# Nanobody swaps against a Mailhella phage tail assembly protein

The target is a phage tail assembly protein from Mailhella: MNDVTPVTVTLNYPVQFGDELVTELKFTRRVRFSDMVDASAGALSMGDMARIIGRLTGQDRQVIMRLEGDDIARVMEAATPFLGSGRTTGE

The starting nanobody, numbered sequentially along its chain: QVQLQESGGGLVQAGGSLRLSCTASGRNVDWEFWGWFRQAPGKDREFVAAIWYYWEHKDNAGSVKGRFTISRDNAKNTVYLQMNSLKPEDTAVYYCAAMVQIHHHMAQIGFYWGQGTQVTVSS

In silico complex, binder last:
């Protein structure tokens, strides 16, 4: 199933990680059950989310943990379609 | 508030079959996907199989492809793992797990684990 449209989030506050300045996060695939192997029980923590979003974007979890300002909310919003079945529940 | 209960584990001869079941409680949650992980002694926990709750899509780890089949019965809130052609290396604790939407408009996700069921494959 390759019906998810990639989403790129251009960061308002780029993140320096090692020698790389990360200016964007790109989501190209839906979450797989295997991405959850180290998830905590219950509601996912910020640490859980950082690991999962890192896997979906190909970035180290520390890049996700260092997001600043409105980039935190923007990245979390962008990630939502990639974290589930793609089914829209009622509005 | 989500609880998962596994059953069906046990001792089986190599080449044999077992069927694991996992029944979920938590009637007021939106289920996204279900599946199984396993952990052999001294090894990291690994993915086995998964199925979407609302879609016919399934996924299996390469090491069990063609031998294990995941299925679901949504009316019973139950997921099954049919394990055929079992090998000693399939010996592990098998964990049922599920991903759920806790609150639809908040994009709040929960992940829940069963307590595990032992599968032992003797040679």
């Amino acid at each position: 199933m390759n019906d998810v449209t990639p989403v790129t989030v251009t960061l308002n506050y780029p993140v320096q990680f090692g020698d790389e300045l990360v200016t964007e996060l790109k989501f190209t695939r839906r979450v797989r059950f295997s991405d959850m192997v180290d998830a905590s029980a219950g509601a996912l923590s910020m640490g859980d989310m950082a690991r999962i979003i890192g896997r979906l974007t190909g970035q180290d979890r520390q890049v996700i943990m260092r997001l600043e300002g409105d980039d935190i909310a923007r990245v979390m919003e962008a990630a939502t379609p990639f974290l589930g079945s793609g089914r829209t529940t009622g509005e | 508030q989500v609880q998962l209960q596994e059953s069906g584990g046990g001792l089986v001869q190599a080449g044999g079959s077992l069927r694991l079941s996992c029944t979920a409680s938590g009637r007021n949650v939106d289920w996204e996907f279900w599946g199984w992980f396993r952990q052999a002694p001294g090894k990291d926990r690994e993915f086995v199989a998964a199925i979407w709750y609302y879609w016919e899509h399934k996924d299996n780890a390469g090491s069990v492809k063609g031998r294990f089949t995941i299925s679901r019965d949504n009316a019973k809130n139950t997921v099954y793992l049919q394990m055929n052609s079992l090998k000693p290396e399939d010996t592990a604790v098998y964990y049922c797990a599920a991903m759920v939407q806790i609150h639809h408009h908040m994009a709040q996700i929960g992940f829940y684990w069963g307590q595990g069921t032992q599968v032992t494959v003797s040679s």

Every structure here, and every gain, loss or tie in binding, is computed rather than measured.

## E56N+I109R

Binder E56, in CDR2, has no stable contact, while I109, in CDR3, rests against target L44 and pairs with its backbone. The two swaps tighten the predicted grip, making this the working design.

R109 keeps the backbone pairing and reaches target L83, touching it and hydrogen-bonding to its backbone. That reach probably outweighs a hydrogen bond lost between binder E32 and target S85, though N56, still without a partner, may contribute.

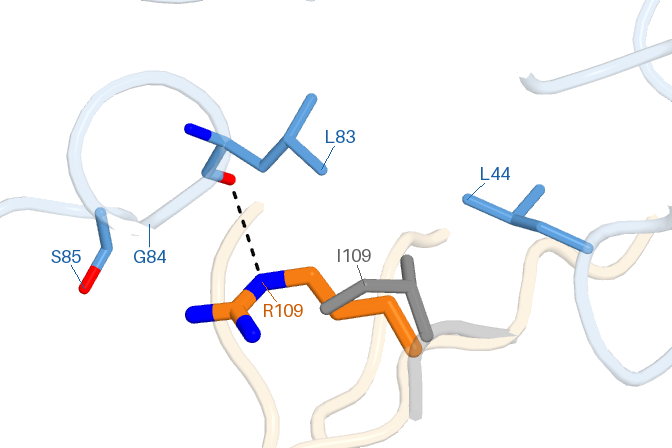
I109R beside target L44 and L83, with the old side chain gray, the new one orange and target residues blue. Dashes in these pictures mark polar contacts in a single prediction; the text counts only contacts that most of the models share.

## E32G+G35S+Y112Q

Binder E32 grazes target L83 to S85, G35 grazes target F33, and Y112 lies against target G42. Binding is expected to fall far below the working design's.

No reliable pose emerges, so the contacts cannot say which swap hurts.

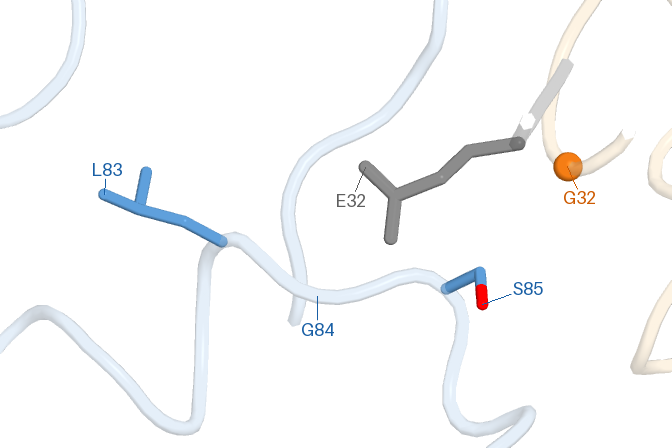
E32G, overlaid on the working design's pose, near target L83, G84 and S85.

## W52Y+M106V+A107F

Binder W52 leans on target S85, while M106 and A107 hold nothing steadily. Predicted binding goes up, and all three swaps carry forward.

Y52 meets target R32 and hydrogen-bonds to the target F33 backbone. F107 brushes target T80, binder M99 gains target L44, and V106 stays free. The tyrosine hydroxyl plausibly helps, but its share is unknown.

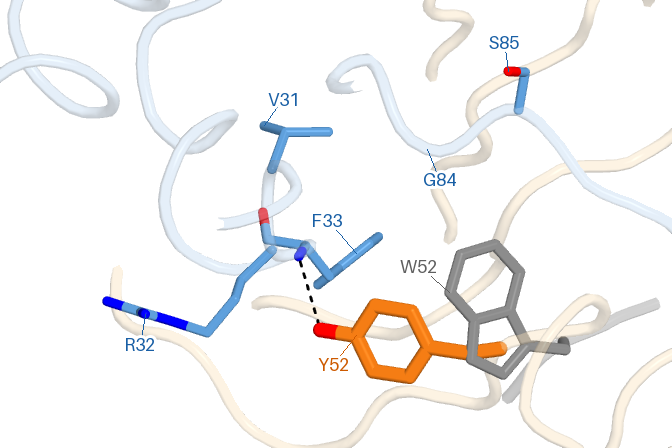
W52Y near target R32, F33 and S85.

## Y52F+Y112E

Binder Y52 engages target R32 and F33, and Y112 covers target G42. This variant probably binds far more weakly.

It has no dependable pose. Losing a hydroxyl at 52 could matter, as could trading the ring at 112 for a charge.

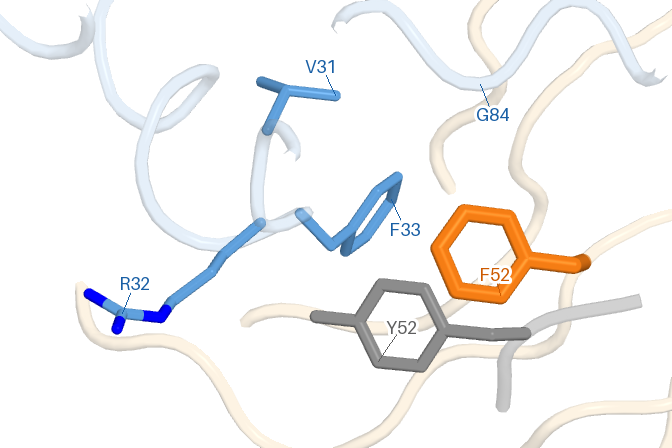
Y52F near target V31, R32 and F33.

## F33T+M99Y

The binder's F33 sits against target V31, F33 and M36, and its M99 against target M36 and L44. In silico, the pair should raise affinity, and both swaps are kept.

Y99 takes over the V31, F33 and M36 patch and hydrogen-bonds to the target L83 backbone. T33 still touches target F33 and bonds to S85. Binder I102 gains target A43, while Y52 loses target R32. The swaps look complementary, with the smaller threonine making room for the tyrosine.

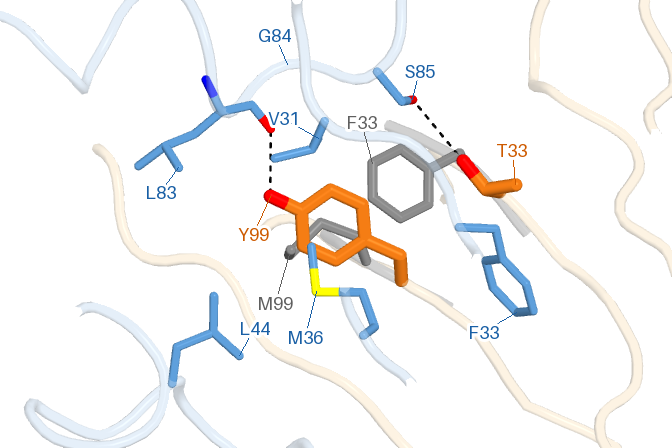
F33T+M99Y among target V31, F33, M36, L83 and S85.

## D30G+G110E

Binder D30 has no lasting contact, and G110 skims the target's G42 to L44 loop. These swaps greatly loosen the modelled grip.

The binder cannot be placed with confidence. Glutamate may crowd that loop, though glycine could also unsettle CDR1.

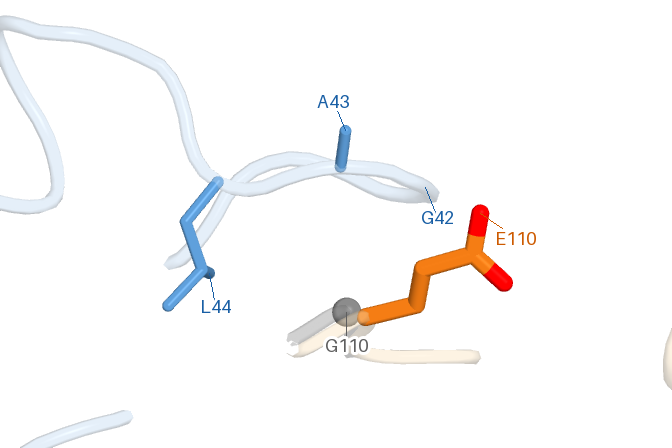
G110E beside target G42, A43 and L44.

## Y54I+I102S

Binder Y54 lies against target R87, and I102 against target A43. Binding is expected to drop steeply.

Both swaps shrink a contacting side chain, but without a trustworthy pose, lost packing is only a guess.

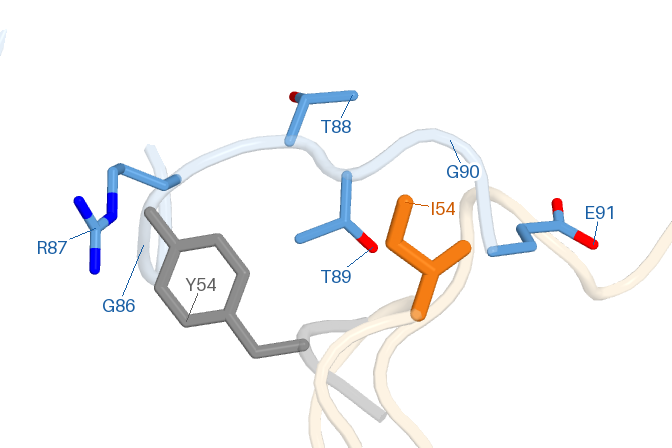
Y54I, overlaid on the working design's pose, near target G86 to E91.

## Y54I+R109S+G110P

Binder Y54 touches target R87, R109 pairs with target L44, and G110 skims the same loop. Predicted binding is sharply down.

No convincing complex forms. Proline restricts the backbone and might spoil the neighbouring pairing, but it is one of three suspects.

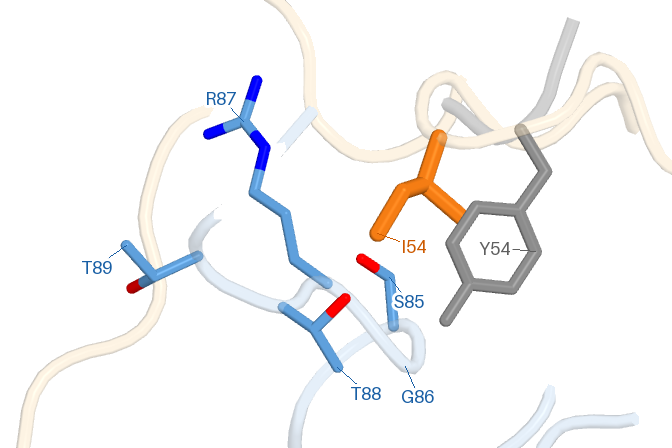
Y54I near target S85 to T89.

## G35Y+Y52D+R109W

Binder G35 lightly touches target F33, Y52 now rests on target S85, and R109 holds target L44. The variant probably binds much less strongly.

Its placement is uncertain. Two bulky rings and a new negative charge offer several possible causes.

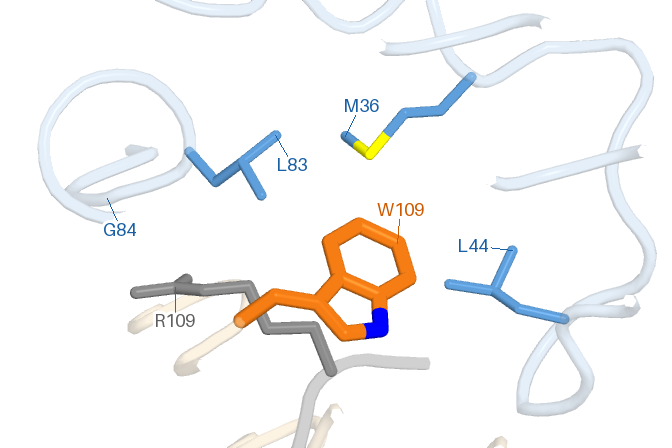
R109W near target M36, L44 and L83.

## W34V+G110E

Binder W34 only just reaches target F33, and G110 lies lightly along target G42 to L44. By calculation, the pair should lower affinity substantially.

E110 presses on target G42 and A43, and binder R109 regains its bond to target L83, but I102 loses target A43. The new contact may really be crowding, or removing tryptophan may disturb the nanobody's core.

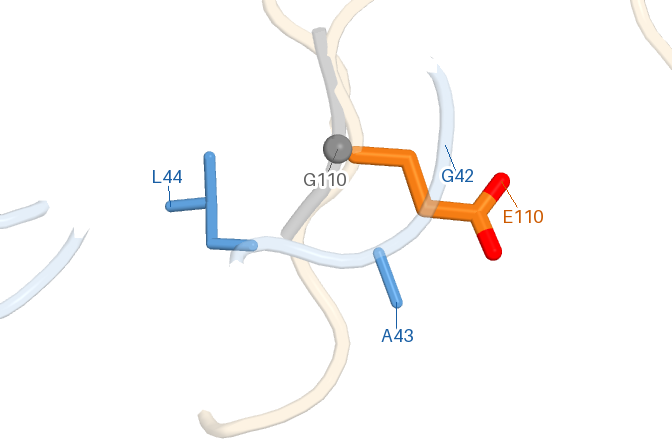
G110E alongside target G42 to L44.

## Y54N+H105N

Binder Y54 contacts target R87, while H105 has no regular partner. The predicted grip stays about the same, and the working design is unchanged.

Neither asparagine makes a stable contact, which suggests that the Y54 ring is dispensable here.

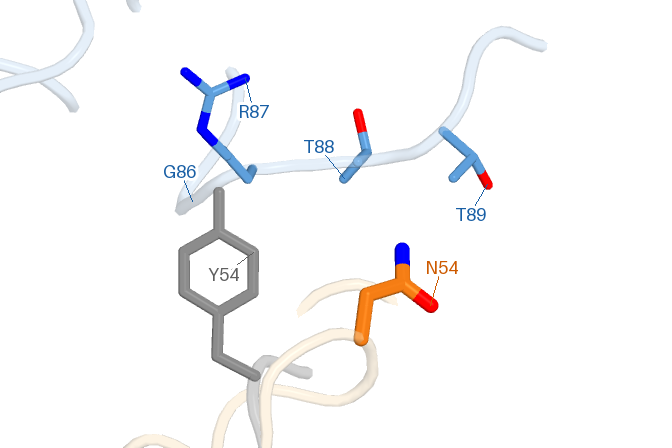
Y54N near target G86, R87 and T88.

## Y52M+W55Y+H104S

Binder Y52 rests on target S85, while W55 and H104 currently lack steady partners. Binding is expected to increase, and all three swaps enter the working design.

M52 lies along target G86 and R87, Y55 also meets R87, and S104 stays free. Flexible methionine and a smaller ring may together fit the target's C-terminal tail better.

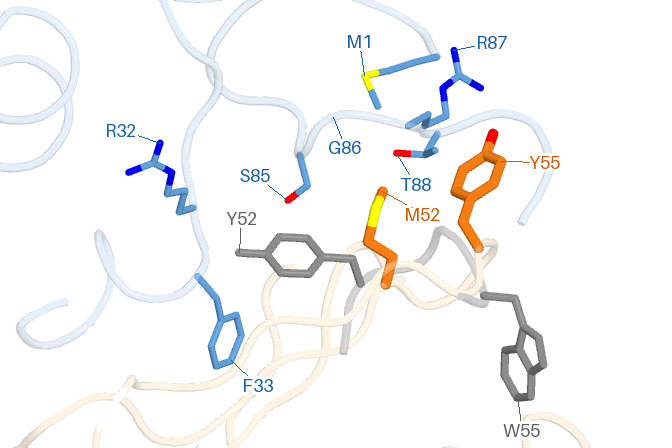
Y52M+W55Y near target S85, G86 and R87.

## H105N+G110E

Binder H105 holds nothing, and G110 grazes target G42 to L44. Computed binding goes far down.

E110 contacts target G42 and A43, but binder T33 loses its bond to target S85, F37 leaves target S34, and M52 leaves target R87. Since H105N was tolerated earlier, glutamate is the likelier cause, perhaps by levering the binder out of position.

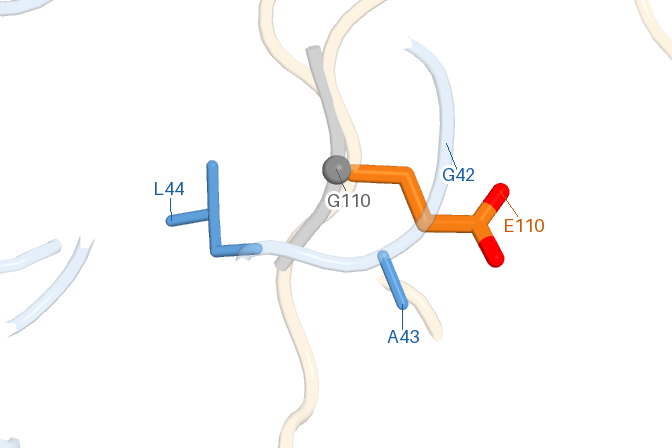
G110E with target G42, A43 and L44.

## Y54N+G110E

Binder Y54 now has no stable contact, and G110 still skims its target loop. This variant probably binds far less tightly.

N54 reaches target R87 and E110 meets target G42, yet binder T33, F37 and M52 suffer the same losses as before. The repetition points toward the shared glutamate.

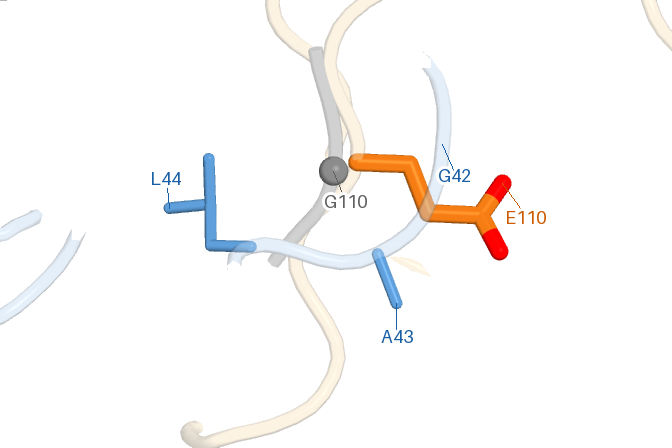
G110E next to the target's G42 to L44 loop.

## N28T+M52Y+G110E

Binder N28 is unengaged, M52 lies on target G86 and R87, and G110 brushes target G42 to L44. In silico, affinity should fall steeply.

Y52 touches target S85 and recovers the bond to target F33, and E110 meets target G42. However, binder F37, I102 and Y112 lose target S34, A43 and G42 respectively, again consistent with crowding at 110.

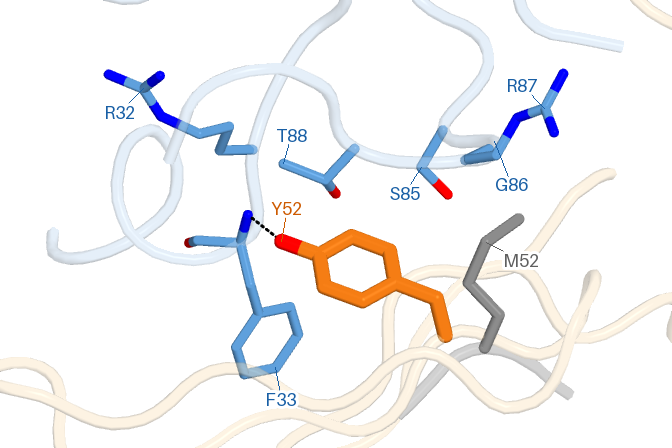
M52Y near target F33, S85, G86 and R87.

## E32T+M52F+K58R

Binder E32 hydrogen-bonds to the target S85 backbone, M52 contacts target G86 and R87, and K58 is free. These swaps loosen the predicted grip.

T32 touches target S85 without the bond, F52 merely grazes that residue, and R58 finds no partner. A poorer hold on the tail is the likely cost.

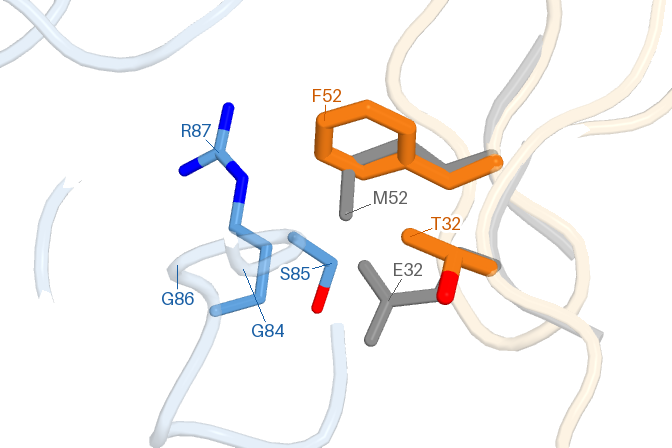
E32T+M52F beside target G84 to R87.

## W34Y+F111H+Y112F

Binder W34 grazes target F33, and Y112 covers target G42. Binder F111 nestles against target F33, M36 and A39 and pairs with the G42 backbone. Binding is expected to decrease greatly.

No pose is reliable. Polar histidine may suit the greasy patch poorly, though the other swaps cannot be excluded.

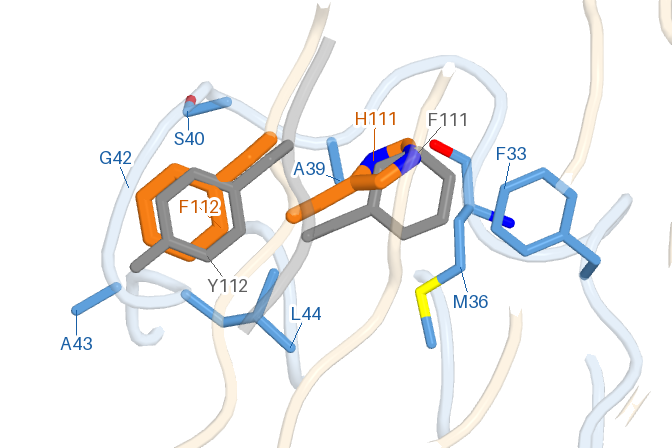
F111H+Y112F near target F33, M36, A39 and G42.

## The resulting design

The best design combines E56N+I109R, M106V+A107F, F33T+M99Y and W52M+W55Y+H104S, with position 52 passing through tyrosine. It is predicted to bind far better than the start, with a confidently modelled interface.

Its sequence: QVQLQESGGGLVQAGGSLRLSCTASGRNVDWETWGWFRQAPGKDREFVAAIMYYYNHKDNAGSVKGRFTISRDNAKNTVYLQMNSLKPEDTAVYYCAAYVQIHSHVFQRGFYWGQGTQVTVSS

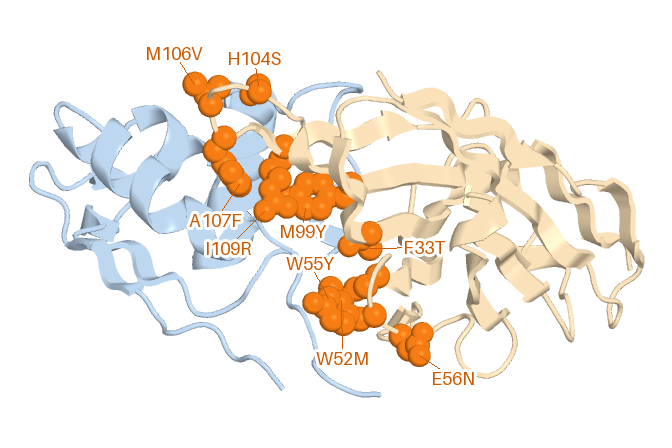
The whole complex, with the target pale blue, the binder pale orange and side chains that differ from the start as orange spheres.

## What this target wants

The predictions favor a hydrophobic cover over target V31, F33, M36 and V37. Binder F37, F47, Y99, F111 and W113 supply the rings, while the small T33, A50 and A97 fit around target F33.

They also favor CDR3 lying close along the target backbone, with binder R109 bonded to target L44, F111 to G42 and the adjoining W113 to A39. Long or aromatic side chains extend that surface, R109 to target L83 and F107 to target T80. The target's tail appears to suit hydrogen-bonding groups at binder 32 and 33, facing S85, and methionine at 52 with tyrosine at 55, against R87.

The clearest thing to avoid is replacing binder G110, since every variant with glutamate or proline there is predicted to bind far worse. Variants altering binder W34, G35, F111 or Y112 also fare badly, but no swap appears alone, so those warnings are less certain.